Biochemist: Which surface does this nanobody cover on its target, an endonuclease from Alphaproteobacteria?

The target sequence is: MAEHSVAARYELQGCSLLESRWRGLAGEIDLIFRDGDEIVFVEVKKSTSHAQASYRLGRQQMDRICLAALEFADGIDGGRAVPMRFDAALVDGLGRVDIIHNAFGMN

The starting nanobody is: EVQLVESGGGLVQPGRSLTLSCAASGFIFSLTVMGWYRQAPGKQRELVAAIIDNETIYADSVKGRFTISRDNAKNSIYLQMNSLRPEDTALYYCAALSLGRQSIAYWGQGTQVTVSS

Folding the sequences together gives this model.
Amino acid sequence: MAEHSVAARYELQGCSLLESRWRGLAGEIDLIFRDGDEIVFVEVKKSTSHAQASYRLGRQQMDRICLAALEFADGIDGGRAVPMRFDAALVDGLGRVDIIHNAFGMN
Amino acid sequence: EVQLVESGGGLVQPGRSLTLSCAASGFIFSLTVMGWYRQAPGKQRELVAAIIDNETIYADSVKGRFTISRDNAKNSIYLQMNSLRPEDTALYYCAALSLGRQSIAYWGQGTQVTVSS
């Protein structure tokens, strides 16, 4: 499964999986990890090619993911600000994973 | 300088309605998550509702009763609070949130809402 391969990649890099397919009120987040003090929200996309430079989420999807991330972090940290990273993981037809760090988010 | 100014709080009876307002300045309003939080005595501050562009979320405890909205021309957000309950009694804060590696939160001074029979 594409999400399973992506999760394995993050775990090898020292991230701890917090949730998969977490459904918030604003939308679903494919994978959520902790990386030190940071919470990493990952959107997994199938791609027929490695068009990493041209990868874009639609504005509405980005907004929903950001609101869902806020909801998730509030449940963990009791309303305190938490460092966040928003990544995109591209998975091609051969199962190869290409990660775009900080692919979206507000800063 | 970022400024958030809340208004509209007060003392109301259960079942009644209030509208809170928050006027914002000092940042790019349309690019930030705006939200309402509340803190009752002895409790942690909790998210009530948040909005960015046309997307919203609500805490389960207020869903169906409260509505967040924004007016980009006035750089303002609002919280329409219907069917108020004593459990809604709290200091309500407006927040402007920039989410990412350097997550930044700006808070207003808060406006008190007291629901008492």
């Amino acid at each position: 499964m594409a999400e399973h391969s992506v999760a394995a990649r993050y775990e090898l890099q020292g991230c701890s999986l917090l949730e998969s397919r977490w459904r918030g009120l604003a939308g679903e987040i494919d994978l959520i990890f902790r990386d030190g003090d940071e919470i990493v929200f990952v959107e997994v996309k199938k791609s027929t090619s490695h068009a990493q430079a041209s990868y874009r989420l639609g504005r509405q999807q980005m907004d929903r993911i950001c609101l869902a991330a806020l909801e998730f972090a509030d449940g963990i940290d009791g309303g305190r600000a938490v460092p966040m990273r928003f990544d995109a993981a591209l998975v091609d037809g051969l199962g190869r994973v290409d990660i775009i760090h900080n692919a979206f988010g507000m800063n | 300088e970022v400024q958030l100014v809340e208004s509209g709080g007060g003392l109301v009876q259960p079942g009644r309605s209030l509208t809170l307002s928050c006027a914002a300045s000092g940042f790019i309003f349309s690019l930030t998550v705006m939200g309402w939080y509340r803190q009752a005595p002895g409790k942690q501050r909790e998210l009530v509702a948040a909005i960015i562009d046309n997307e919203t979320i609500y805490a389960d405890s207020v869903k169906g009763r409260f509505t967040i909205s924004r007016d980009n021309a006035k750089n303002s957000i609002y919280l329409q609070m219907n069917s108020l309950r004593p459990e809604d009694t709290a200091l309500y804060y407006c927040a402007a949130l920039s989410l990412g590696r350097q997550s930044i939160a700006y808070w207003g001074q808060g406006t008190q809402v007291t629901v008492s029979s």

Structural biologist: It covers a largely hydrophobic helix face and the neighbouring strand edge. Every structure and effect here is a prediction, with no binding measurements involved. Numbering is sequential along each chain, without an antibody scheme.

Biochemist: What does L31I/T32I do in the binder's CDR1?

Structural biologist: It ranks better and becomes the parent, the design we build on. T32 has no stable contact, whereas I32 meets target C66, plausibly a better hydrophobic match. I31 makes no lasting contact. The pose also shifts, bringing binder V33 and Y37 against target L70, so neither replacement earns sole credit.

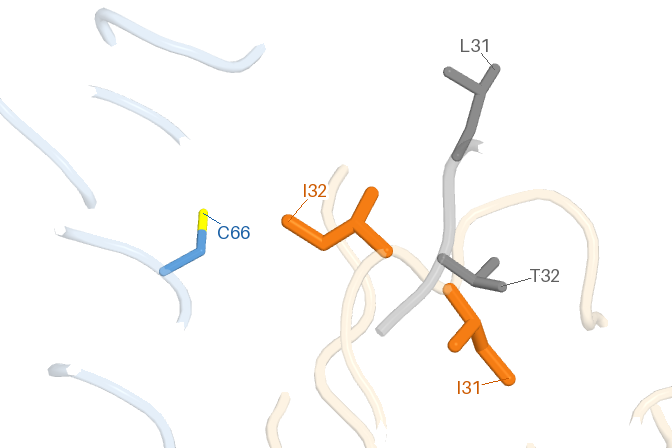
T32I and L31I are shown with target C66, with old side chains gray, new ones orange and target residues blue. The close-ups each come from a single predicted structure, whose polar contacts are dashed; a bond that most other predictions lack is treated as absent in the text.

Biochemist: And I32F/I57M?

Structural biologist: The ranking is about level, so the parent stays. M57 adds target L25, L67 and E71 to its neighbours, but F32 leaves target C66 as the pose moves. Gains and losses may cancel.

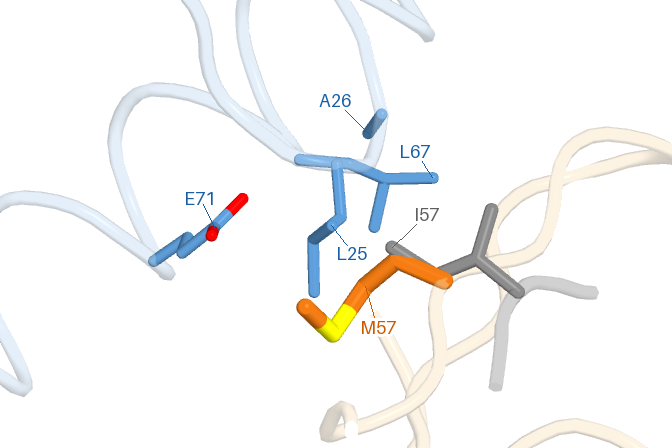
I57M is shown with target L25, A26, L67 and E71.

Biochemist: What about I32Y/Y106W?

Structural biologist: That ranks lower. Y32 gives up target C66, W106 loses target A81, and in the shifted pose binder Y37 loses hydrogen bonds to the helix backbone. The larger side chains may fit poorly.

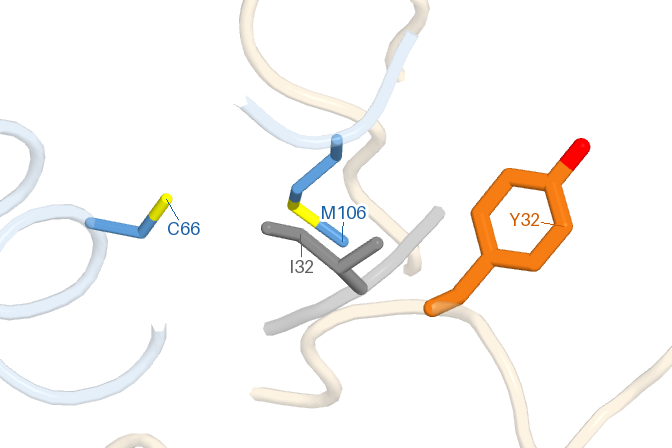
I32Y is shown with target C66 and M106.

Biochemist: How does Y58R/A95R fare?

Structural biologist: The predicted effect is negative. Position 58 only grazes target L25 either way. R95 hydrogen-bonds to the backbone of target L70 and A73, but binder Y37 and W107 lose packing there, suggesting that the long arginine crowds its neighbours.

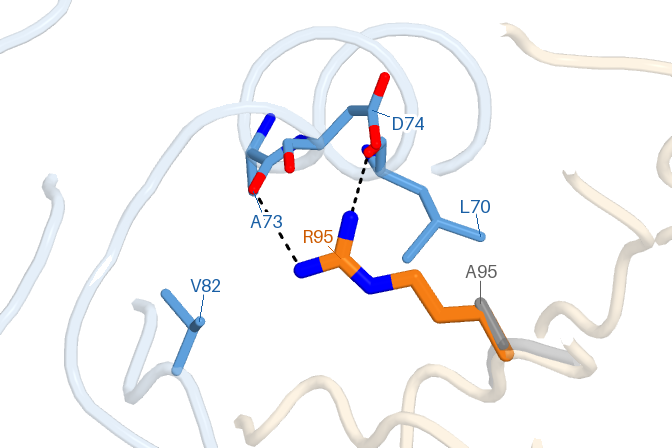
A95R is shown with target L70, A73, D74 and V82.

Biochemist: What happens with I104L/A105L in CDR3?

Structural biologist: It roughly ties with the parent, which stays. L104 adds target P83 and L105 adds target L70, while binder A95 loses that same leucine and binder R45 trades its salt bridge with target D74 for a hydrogen bond. Contact seems mostly redistributed.

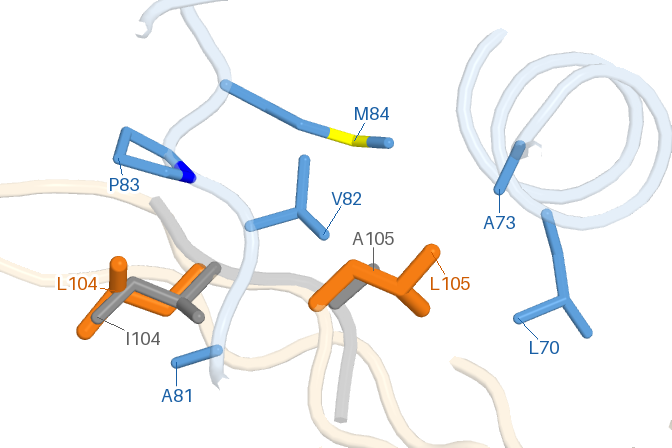
A105L and I104L are shown with target L70, A81, P83 and M84.

Biochemist: And the round with V33L/M34W?

Structural biologist: This pair comes out ahead in the prediction and is carried forward. L33 touches target C66, L67 and L70 just as valine does, and W34 has no persistent target contact. Binder W107 gains packing and a hydrogen bond at target L70, while binder Y37 loses hydrogen bonds. The benefit may be indirect; the contacts don't settle it.

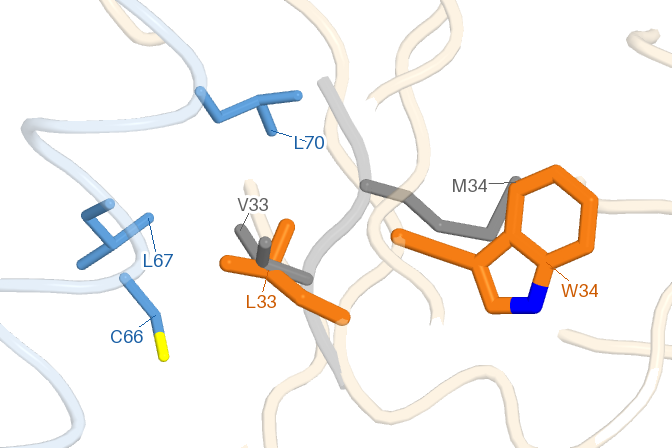
V33L and M34W are shown with target C66, L67 and L70.

Biochemist: What does A95V/A105V give?

Structural biologist: It ranks far worse. In the parent, A95 rests against target L70, and A105 against target M84 while pairing with the backbone of target V82. The variant cannot be placed reliably, so poor room for branched valines is only an inference.

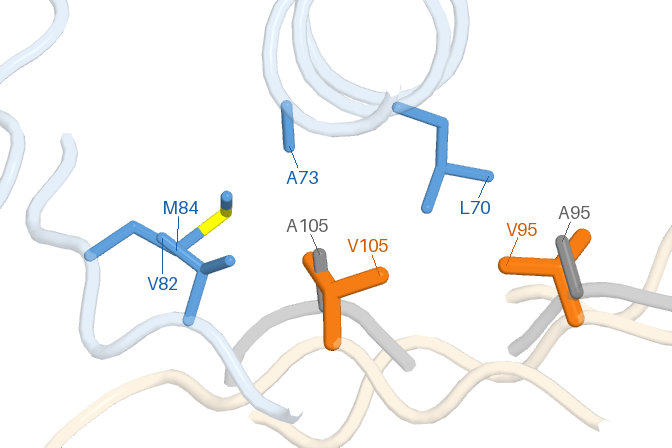
A105V and A95V are shown with target L70, A73, V82 and M84.

Biochemist: How about I52V/I57L in CDR2?

Structural biologist: It is predicted to impair binding. V52 still meets target D63 and L67, and position 57 still only brushes the latter. The unchanged contacts don't explain the drop.

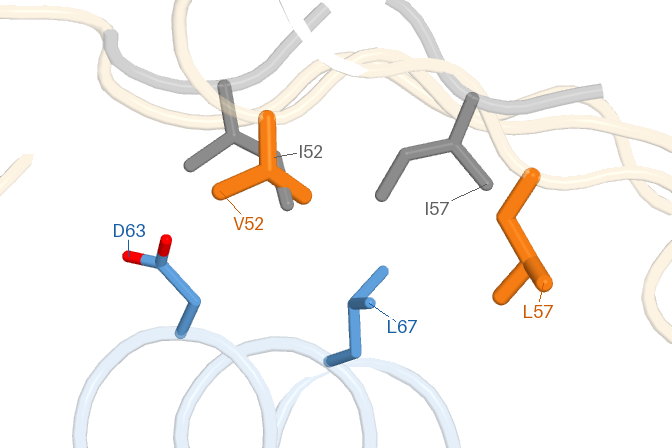
I52V and I57L are shown with target D63 and L67.

Biochemist: And Q102K/S103V?

Structural biologist: The predicted effect is strongly negative. K102 exchanges packing against target P83 for a salt bridge with target E38, and V103 keeps serine's contacts. However, binder L97 and L99 both lose target F86, and binder I32 loses target C66. The new charge pair apparently cannot repay that hydrophobic loss.

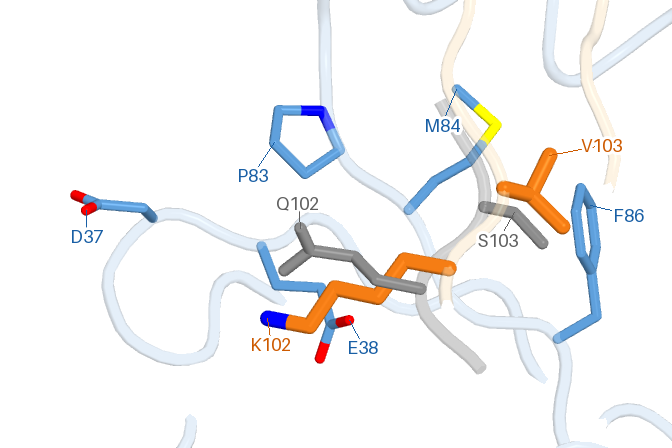
S103V and Q102K are shown with target E38, P83, M84 and F86.

Biochemist: Where does I32L/Y106F land?

Structural biologist: It comes out behind in the prediction. L32 loses target C66 despite matching isoleucine in size, so shape may matter. F106 retains target A81, though the missing hydroxyl could also contribute.

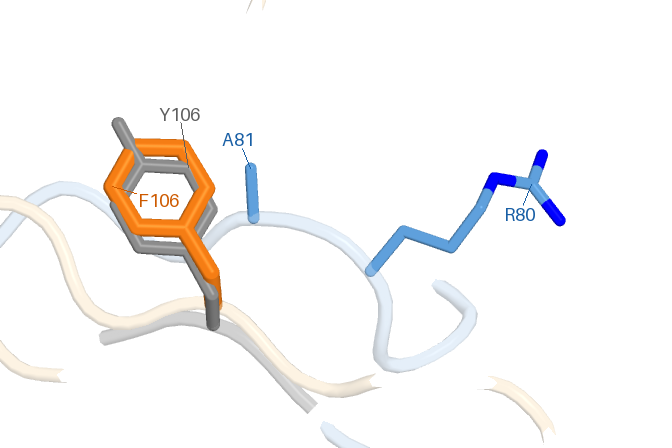
Y106F is shown with target R80 and A81.

Biochemist: What about S103T/A105S?

Structural biologist: That ranks far lower. Both positions keep their backbone hydrogen bonds to the target strand, but S105 no longer packs against target M84, and binder L99 loses target F86. A hydroxyl probably suits the nonpolar patch poorly, and threonine may add to the cost.

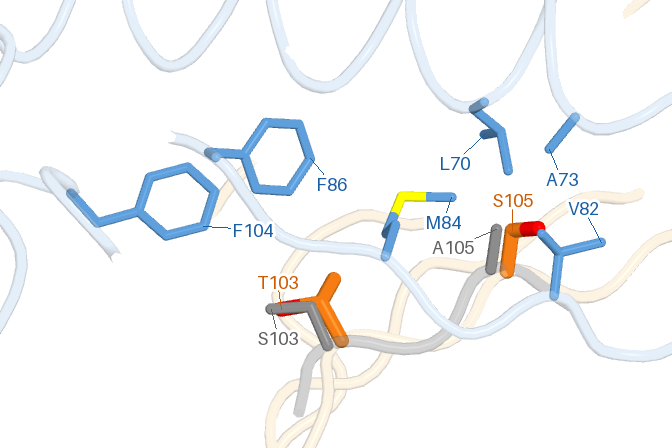
A105S and S103T are shown with target V82, M84 and F86.

Biochemist: And L99I/S103T?

Structural biologist: It ranks worse. Position 99 leaves target F86 and F104 for target M106, while T103 keeps serine's contacts. Binder I32 loses target C66, as in both earlier rounds with a beta-branched residue at 103, hinting that such branching disturbs the fit.

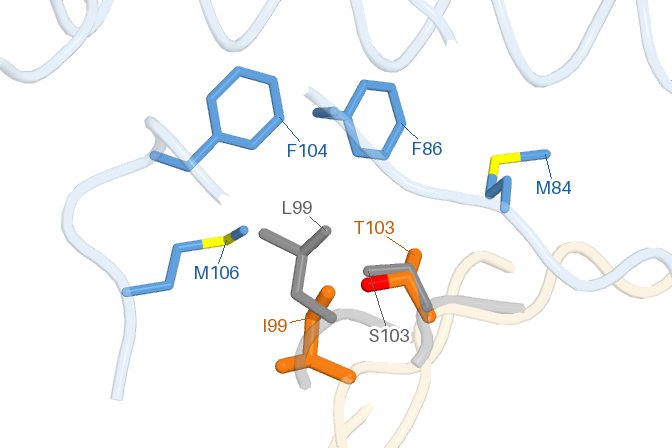
S103T and L99I are shown with target M84, F86, F104 and M106.

Biochemist: What does L33F/I104W do?

Structural biologist: It is predicted to impair binding severely. F33 keeps target L67 but loses C66 and L70 on that helix. W104 adds target V82, yet the pose shifts and binder L97 and L99 come off target F86. The bulky rings may prevent close seating.

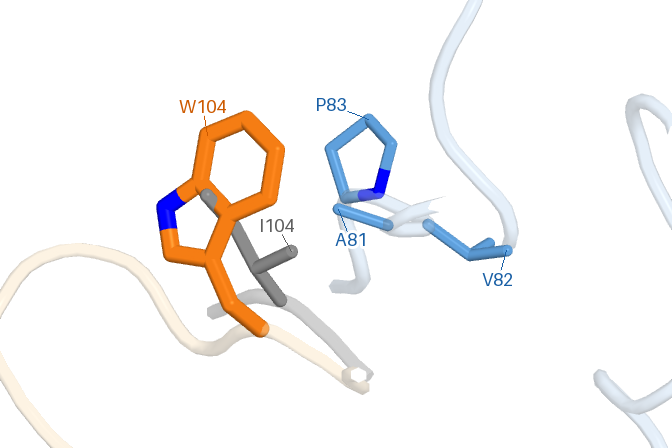
I104W is shown with target A81, V82 and P83.

Biochemist: How does L33V/A105L fare?

Structural biologist: It ranks higher and becomes the parent. L105 spans target L70 and M84, bridging helix and strand while keeping its backbone bond to target V82. V33 retains target C66 and L70, and binder I32 moves to target M62. Since A105L ties when paired with I104L in an earlier parent, its value may depend on its surroundings.

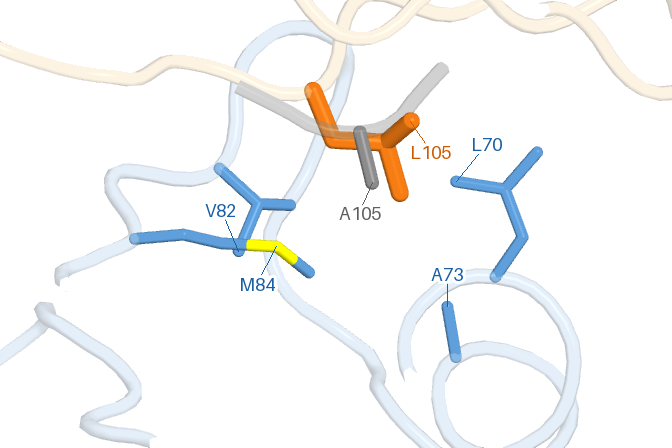
A105L is shown with target L70, A73, V82 and M84.

Biochemist: And W34L/R101L?

Structural biologist: It falls far behind in the prediction. Before and after, position 34 only skims target L70, and 101 target N102. Binder I32 loses target M62, but the contacts hardly explain so large a drop. These residues may support the binder's loop shapes.

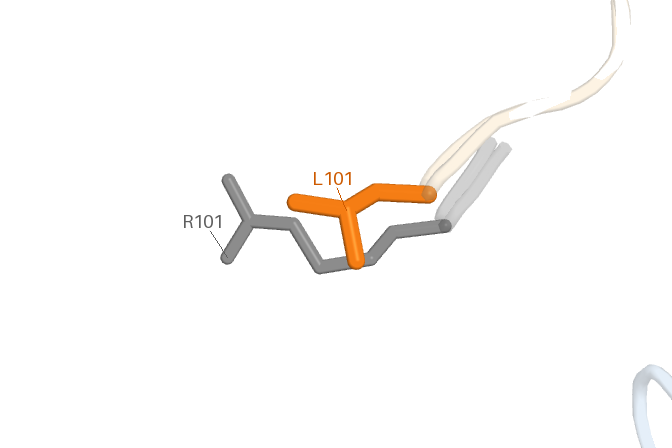
R101L is shown, with no target residue near enough to draw.

Biochemist: What about I57M/S103F?

Structural biologist: It ranks much worse. M57 swaps target L67 for L25, and F103 spreads over target M84, F86, F104 and M106. Meanwhile binder I32 loses target M62, and binder R45 loses hydrogen bonds to the backbone of target D74 and I76. Extra local packing may come at the expense of the wider fit.

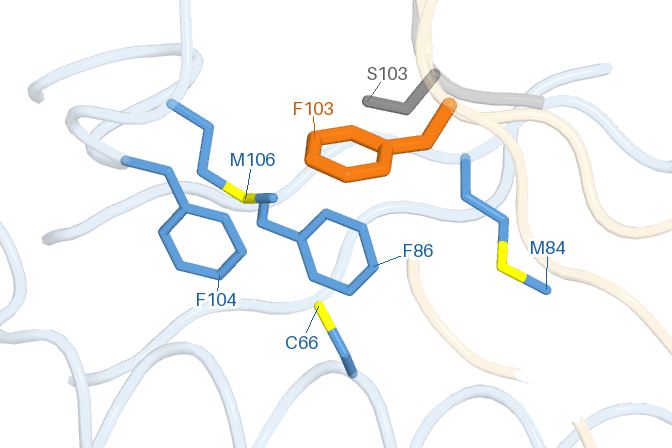
S103F is shown with target M84, F86, F104 and M106.

Biochemist: Which design is best overall?

Structural biologist: The one from the L33V/A105L round, which ranks far better than the start. It carries L31I/T32I/M34W/A105L, with position 33 back to valine.

Its sequence is: EVQLVESGGGLVQPGRSLTLSCAASGFIFSIIVWGWYRQAPGKQRELVAAIIDNETIYADSVKGRFTISRDNAKNSIYLQMNSLRPEDTALYYCAALSLGRQSILYWGQGTQVTVSS

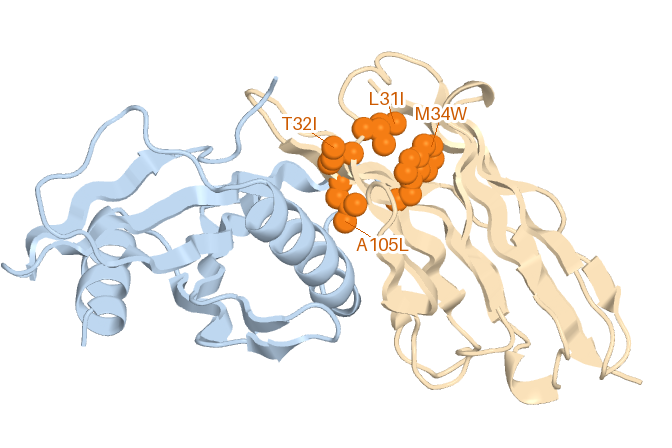
The final complex is shown with the target pale blue, the binder pale orange and side chains that differ from the start as orange spheres.

Biochemist: So what does this target want from a binder?

Structural biologist: The predictions favor aliphatic side chains on its helix: binder I32, V33 and I52 cover target M62, C66, L67 and L70, while framework Y37 and R45 hydrogen-bond to the target backbone. In CDR3, they favor leucines at 97 and 99 against target F86, and at 105 between target L70 and M84. Binder S103, L105 and W107 pair backbone to backbone with target M84, V82 and R80.

They also favor keeping binder A95 and S103 small, and retaining W34 and R101 despite their scant contact. Variants with aromatics at 32 or 33, serine or valine at 105, or anything larger at 103 bring no predicted gain, and most rank lower. Because the replacements come in pairs, each single-position preference remains an inference.